# Reshaping a minibinder against Glomeromycetes protein 17772_t:CDS:1

The target was 17772_t:CDS:1, a protein from Glomeromycetes fungi, or possibly one domain of it. Its site was a helical surface mixing aromatic and charged side chains.

Target sequence: MSRKERLLAFIYEVLTEVMKINSNSSEVILQDQPSMILQKLSQKVDKADSYAIYCYYEFGLAVINHLNELIEQGQKRTQNKLNTEVQRYLPTGTSLAVTKDKIKKARKMVDIFSPIGPFRIHYVHSFSVDQLSYFKKDDINFIKQNYQTLRRYEYAKHLESVESTSSRGI

Starting 68-residue binder: MKTLLEIYEEDGGDLDEDQFEFVIFLEDIIKTGNSNPFIIRILKREARRLFGKDAEFFIKIIEKMAKQ

All structures and effects came from computation, not from experiment. Each mutant was built from the working design, the best binder up to that point, and compared with it.

## D28F, N36H and I42W

The D28F/N36H/I42W mutant was predicted to lose much affinity. Binder D28 had hydrogen-bonded to target Y123, N36 had rested against target Y51 and Y54, and I42 against target Y54, P118 and F119. No reliable complex emerged, perhaps because phenylalanine cannot keep that bond or tryptophan needed too much room.

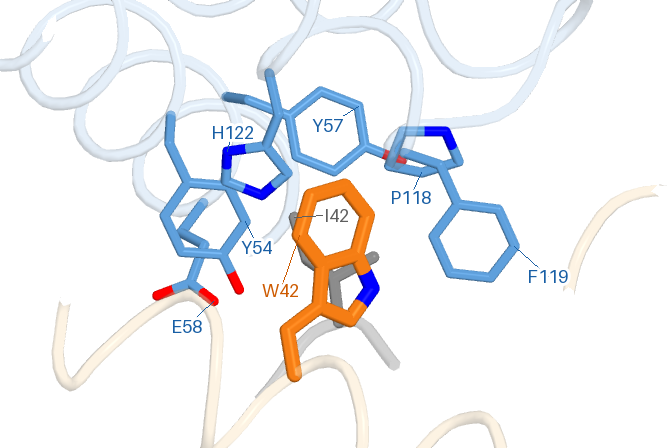
I42W near target Y54, P118 and F119, with the old side chain gray, the new one orange and target residues blue. Only one of the repeated predictions is pictured each time, with dashes for its possible hydrogen bonds; the description keeps to bonds found in a majority of the models.

## E9K and E21R

The E9K/E21R mutant was modelled as a far worse binder than the working design. Binder E9 had hydrogen-bonded to target H158, while E21 had formed salt bridges with target R120 and R151. The mutant could not be placed reliably, plausibly because R21 brought positive charge toward those arginines.

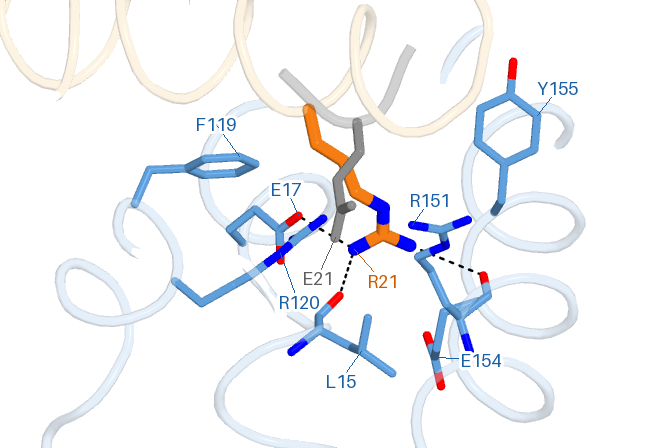
E21R near target F119, R120 and R151.

## F20Y and F25V

F20Y with F25V outperformed the working design in prediction and replaced it. On helix 2, Y20 kept phenylalanine's contacts with target Y155 and H158 but left E154. The smaller V25 still met target F119 and Y123 but left R120. Position 25 evidently needed no ring, though these contacts did not explain the gain.

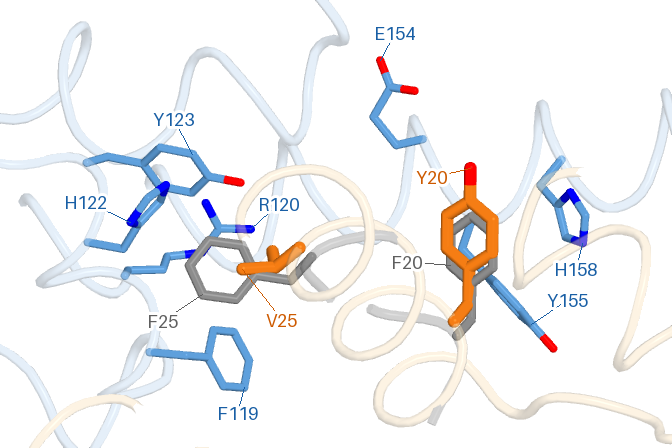
F25V and F20Y with target F119, Y123, Y155 and H158.

## Y20R and V25I

Y20R with V25I brought a large computed loss in affinity. R20 found no lasting partner where tyrosine had lain against target Y155 and H158, while I25 added contacts with target R120 and H122. The binder shifted, and its L5, E9 and L15 let go of target H158 and Y155, suggesting that the ring had anchored that end.

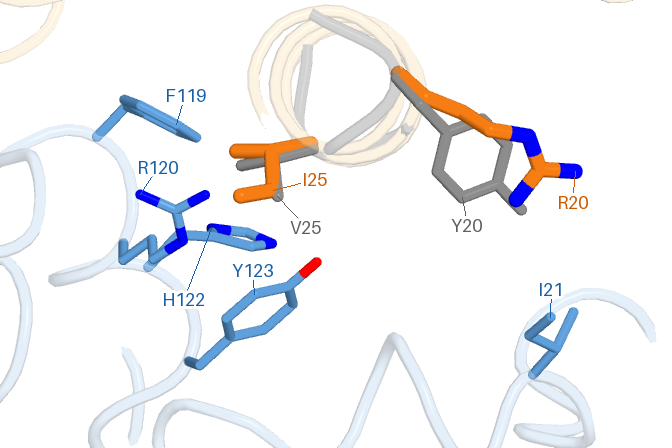
V25I and Y20R with target F119, R120, H122 and Y123, the old binder laid onto the new pose.

## L5V, L15A and E46L

L5V, L15A and E46L were predicted to impair binding severely. Binder L5 had touched target H158, the backbone of L15 had hydrogen-bonded to target Y155, and E46 had leaned on target F119. Shortening the leucines may have loosened helix 1 and its loop, but no trustworthy pose was available to check.

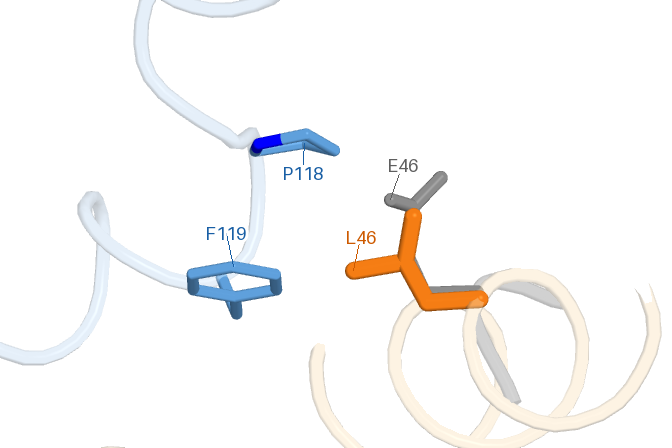
E46L near target P118 and F119, the mutant laid onto the earlier design's pose.

## Y20D and V25A

The Y20D/V25A mutant lost considerable predicted affinity. Aspartate removed the ring facing target Y155 and H158, and alanine offered less surface to target F119 and Y123. The binding arrangement became uncertain, possibly because helix 2 had too little nonpolar surface left.

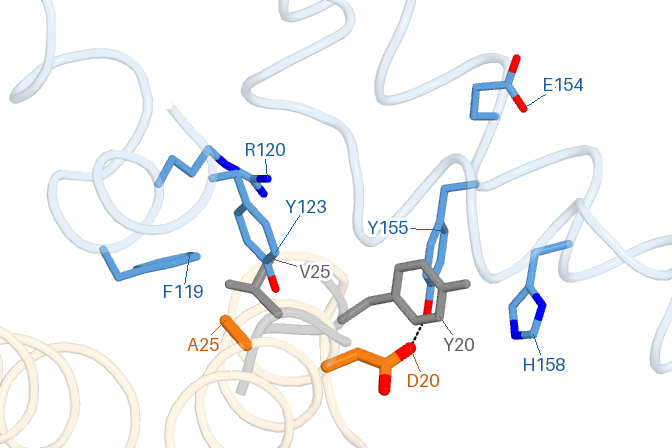
V25A and Y20D near target F119, Y123, Y155 and H158.

## E9L, D18W, R41K and L43W

The E9L/D18W/R41K/L43W mutant was a worse predicted binder than the working design. L9 lost the hydrogen bond to target H158. W18 lay against target R151 without aspartate's salt bridge, and K41 only grazed target E58, arginine's former salt-bridge partner. W43 met target F119 more fully, apparently too little compensation for the lost charge pairs.

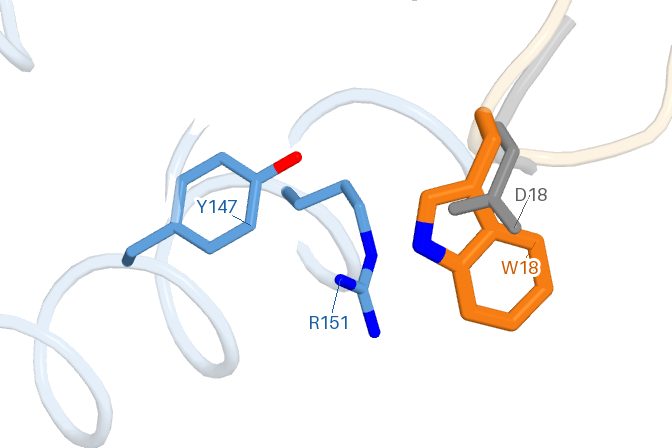
D18W with target Y147 and R151.

## L5F and I29M

L5F with I29M fell far short of the working design in modelling. F5 lost leucine's contact with target H158. M29 kept target H122 and reached F119, but binder F22, T32 and I42 each lost a contact, so the larger side chains may have disturbed neighbouring packing.

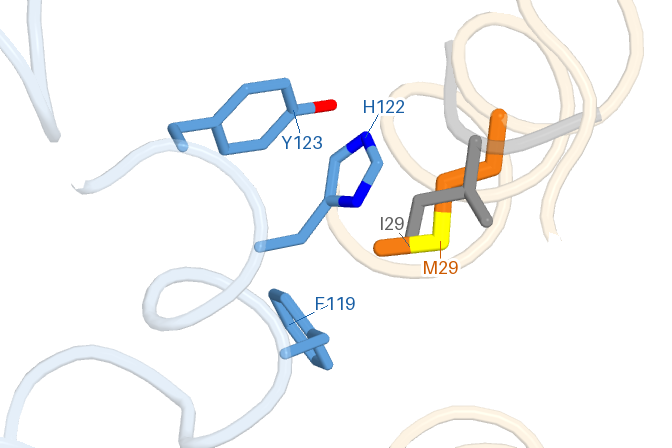
I29M with target F119, H122 and Y123.

## L15F, E17H, F22L and R45A

L15F, E17H, F22L and R45A produced a steep drop in predicted affinity. Binder E17 and R45 had formed salt bridges with target R151 and E58, respectively. Binder F22 had touched target F119, and L15's backbone had bonded to target Y155. No dependable complex formed, and the removal of charges was one possible cause.

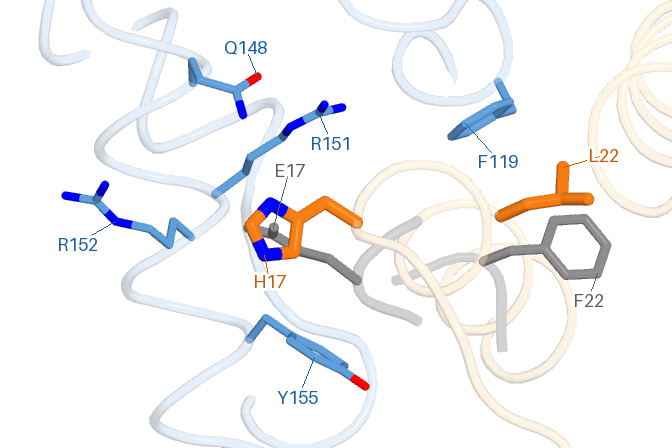
E17H and F22L near target F119, R151, R152 and Y155.

## E9Y, E21K, N34D and E46R

E9Y, E21K, N34D and E46R were expected to impair binding greatly. Binder E9 and N34 had hydrogen-bonded to target H158 and H122, respectively, and E46 had touched target F119. The pose was unresolved, but K21, like R21 earlier, probably clashed in charge with target R120 and R151.

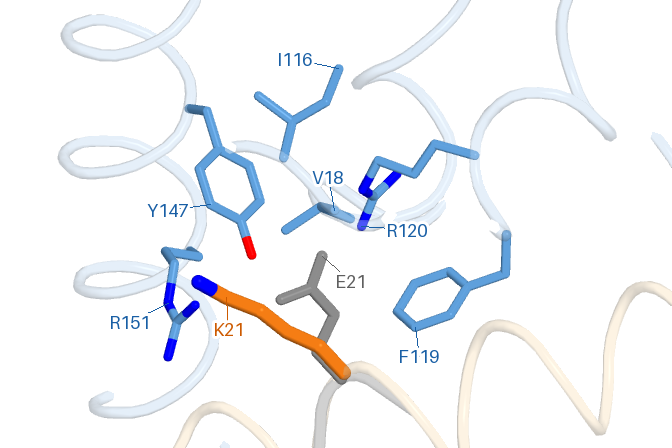
E21K near target R120, Y147 and R151, the mutant laid onto the earlier design's pose.

## I24L and F38W

The I24L/F38W mutant gained predicted affinity and became the working design. L24 merely brushed target V18, where isoleucine had made no regular contact. On helix 3, W38 kept target Y51 and Y54 and exchanged C55 and E58 for S50, I121 and H122. The broader ring plausibly filled this aromatic patch better, although it was never tested alone.

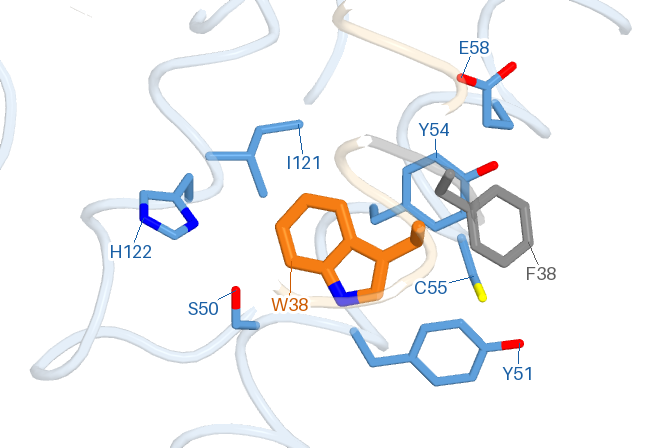
F38W with target S50, Y51, Y54, I121 and H122.

## E9D, L43P and R45L

The E9D/L43P/R45L mutant was computed to bind far worse than the working design. The shorter D9 hardly reached target H158, and L45 lost the salt bridge to target E58, which binder R41 took up. P43 touched target F119, but proline may have distorted helix 3, since binder I39 and E46 lost contacts.

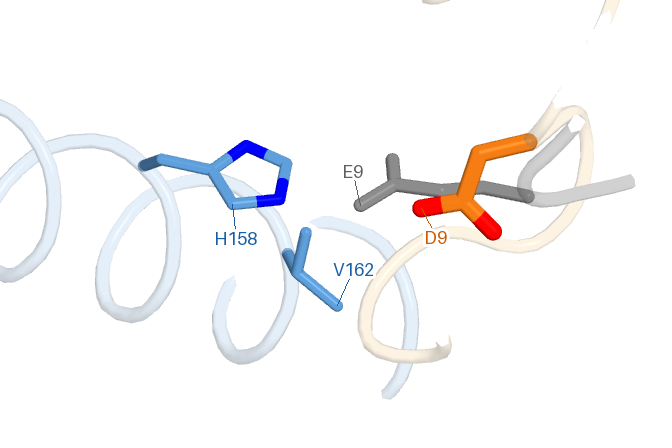
E9D with target H158 and V162.

## D18Q and V25I

D18Q with V25I roughly matched the working design in prediction and was not kept. Neutral Q18 gave up the salt bridge to target R151, while I25 retained target F119 and Y123 and added target E17. Isoleucine seemed tolerable here, pointing toward Y20R as the earlier problem.

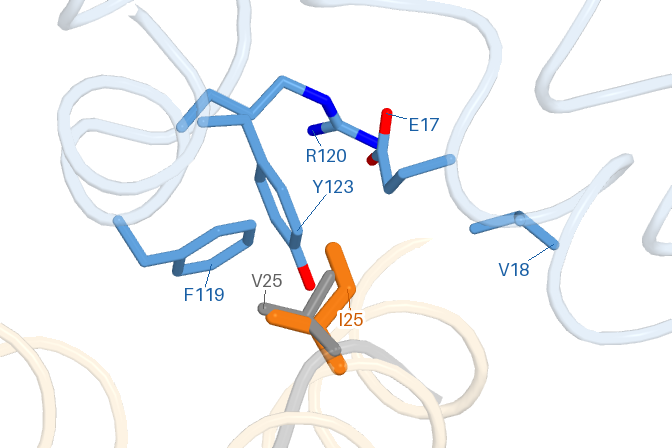
V25I with target E17, F119 and Y123.

## E9I, E21D and I39L

E9I, E21D and I39L gave a modelled gain in affinity and were carried forward. D21 kept the salt bridge to target R120, added a hydrogen bond to target Y147 and touched R151, so a shorter acid may have fitted better. I9 gave up the hydrogen bond to target H158, and L39 kept target H122 but not F119 in this model.

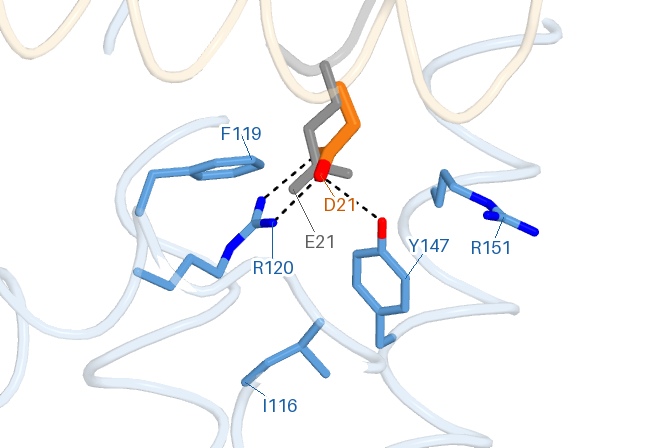
E21D with target R120, Y147 and R151.

## D28E and W38R

D28E with W38R was predicted to weaken binding sharply. Binder D28 had hydrogen-bonded to target Y123, and W38 had covered the patch around target Y51, Y54 and I121. No credible pose remained. A flexible, charged arginine was probably a poor replacement for the ring, though the longer acid may also have mattered.

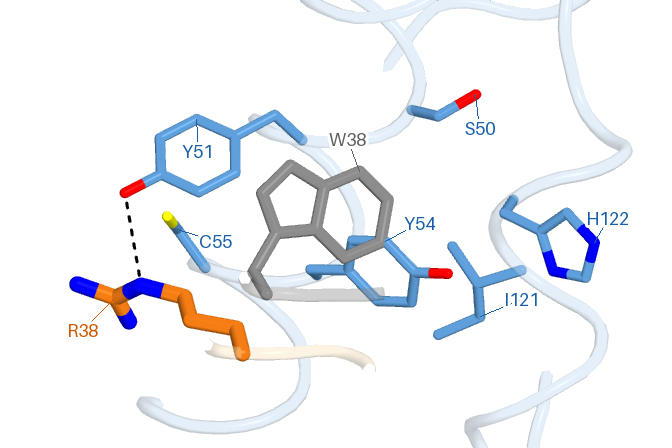
W38R near target Y51, Y54, I121 and H122.

## L15Q and N34D

The L15Q/N34D mutant lost predicted affinity. Q15 no longer made the backbone hydrogen bond to target Y155, suggesting that leucine had helped position the loop. D34 sat closer against target H122 and salt bridges appeared elsewhere, but binder D21 lost its packing with target Y147.

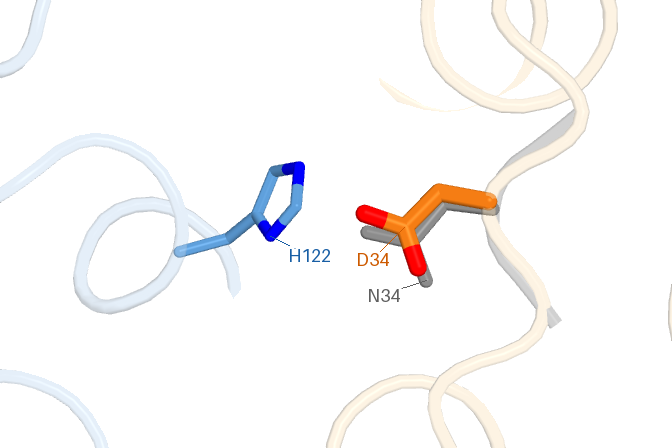
N34D with target H122, the old binder laid onto the new pose.

## G12F, D16T, D54N and K67A

The G12F/D16T/D54N/K67A mutant was a better predicted binder and became the working design. T16, like aspartate, only skimmed target Y155, and the other substituted positions had no persistent target contact before or after. Binder D14 gained a hydrogen bond to target H158, so the benefit may have come indirectly through the loop's shape.

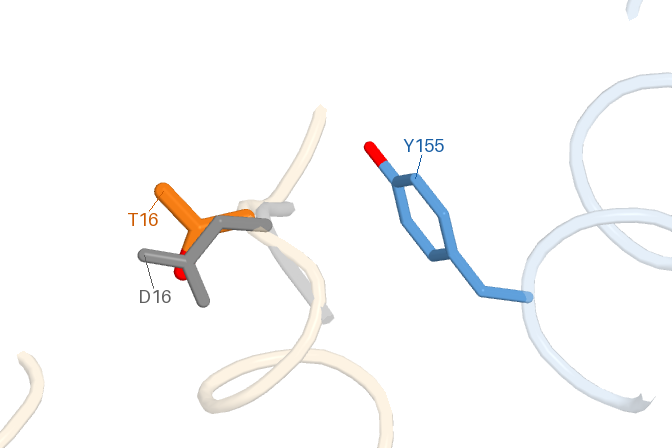
D16T with target Y155.

## L39N and R45Y

L39N with R45Y underperformed the working design in prediction. Leucine had by then settled against target F119 and H122, which polar N39 scarcely touched. Y45 met target L61 but surrendered the salt bridge with target E58. Binder R41 took over that bridge, apparently without making up the loss.

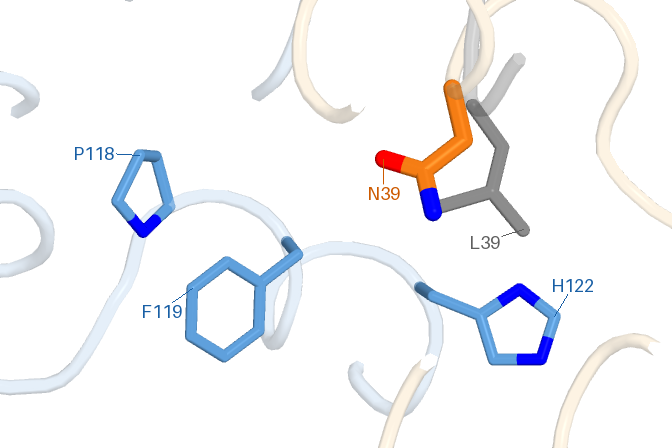
L39N with target P118, F119 and H122.

## What the target wanted

The best design carried E9I, G12F, D16T, F20Y, E21D, I24L, F25V, F38W, I39L, D54N and K67A. It was predicted to bind far better than the start, with a confidently modelled interface.

Final binder: MKTLLEIYIEDFGDLTEDQYDFVLVLEDIIKTGNSNPWLIRILKREARRLFGKNAEFFIKIIEKMAAQ

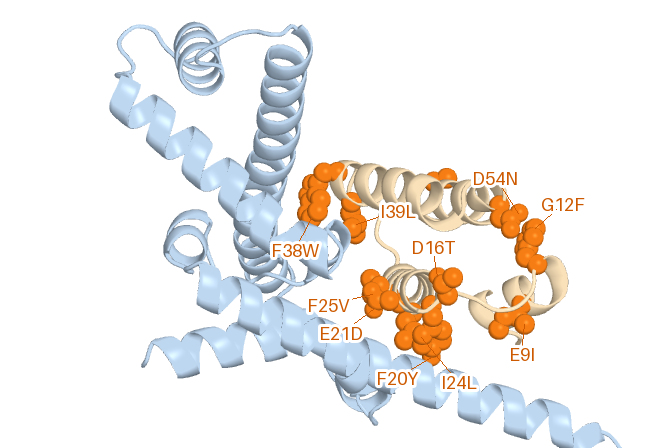
The final complex, with the target pale blue, the binder pale orange and side chains differing from the start as orange spheres.

Substitutions always came in groups, so single-position preferences remained inferences. On helix 2, the predictions favored acids facing target R120 and R151, especially at binder position 21, supported by 17 and the more replaceable 18. They favored an aromatic ring at 20 against target Y155 and H158, and valine or isoleucine at 25 against target F119 and Y123. The best design also retained D28, bonded to target Y123, and L15, whose backbone bonded to target Y155.

On helix 3, the predictions favored tryptophan at 38 beside target Y51 and Y54, aliphatic side chains at 39 and 42 around target F119, and arginine at 45 opposite target E58. They argued against positive charge at 21, charged replacements for the rings at 20 and 38, a polar residue at 39, and proline within this helix.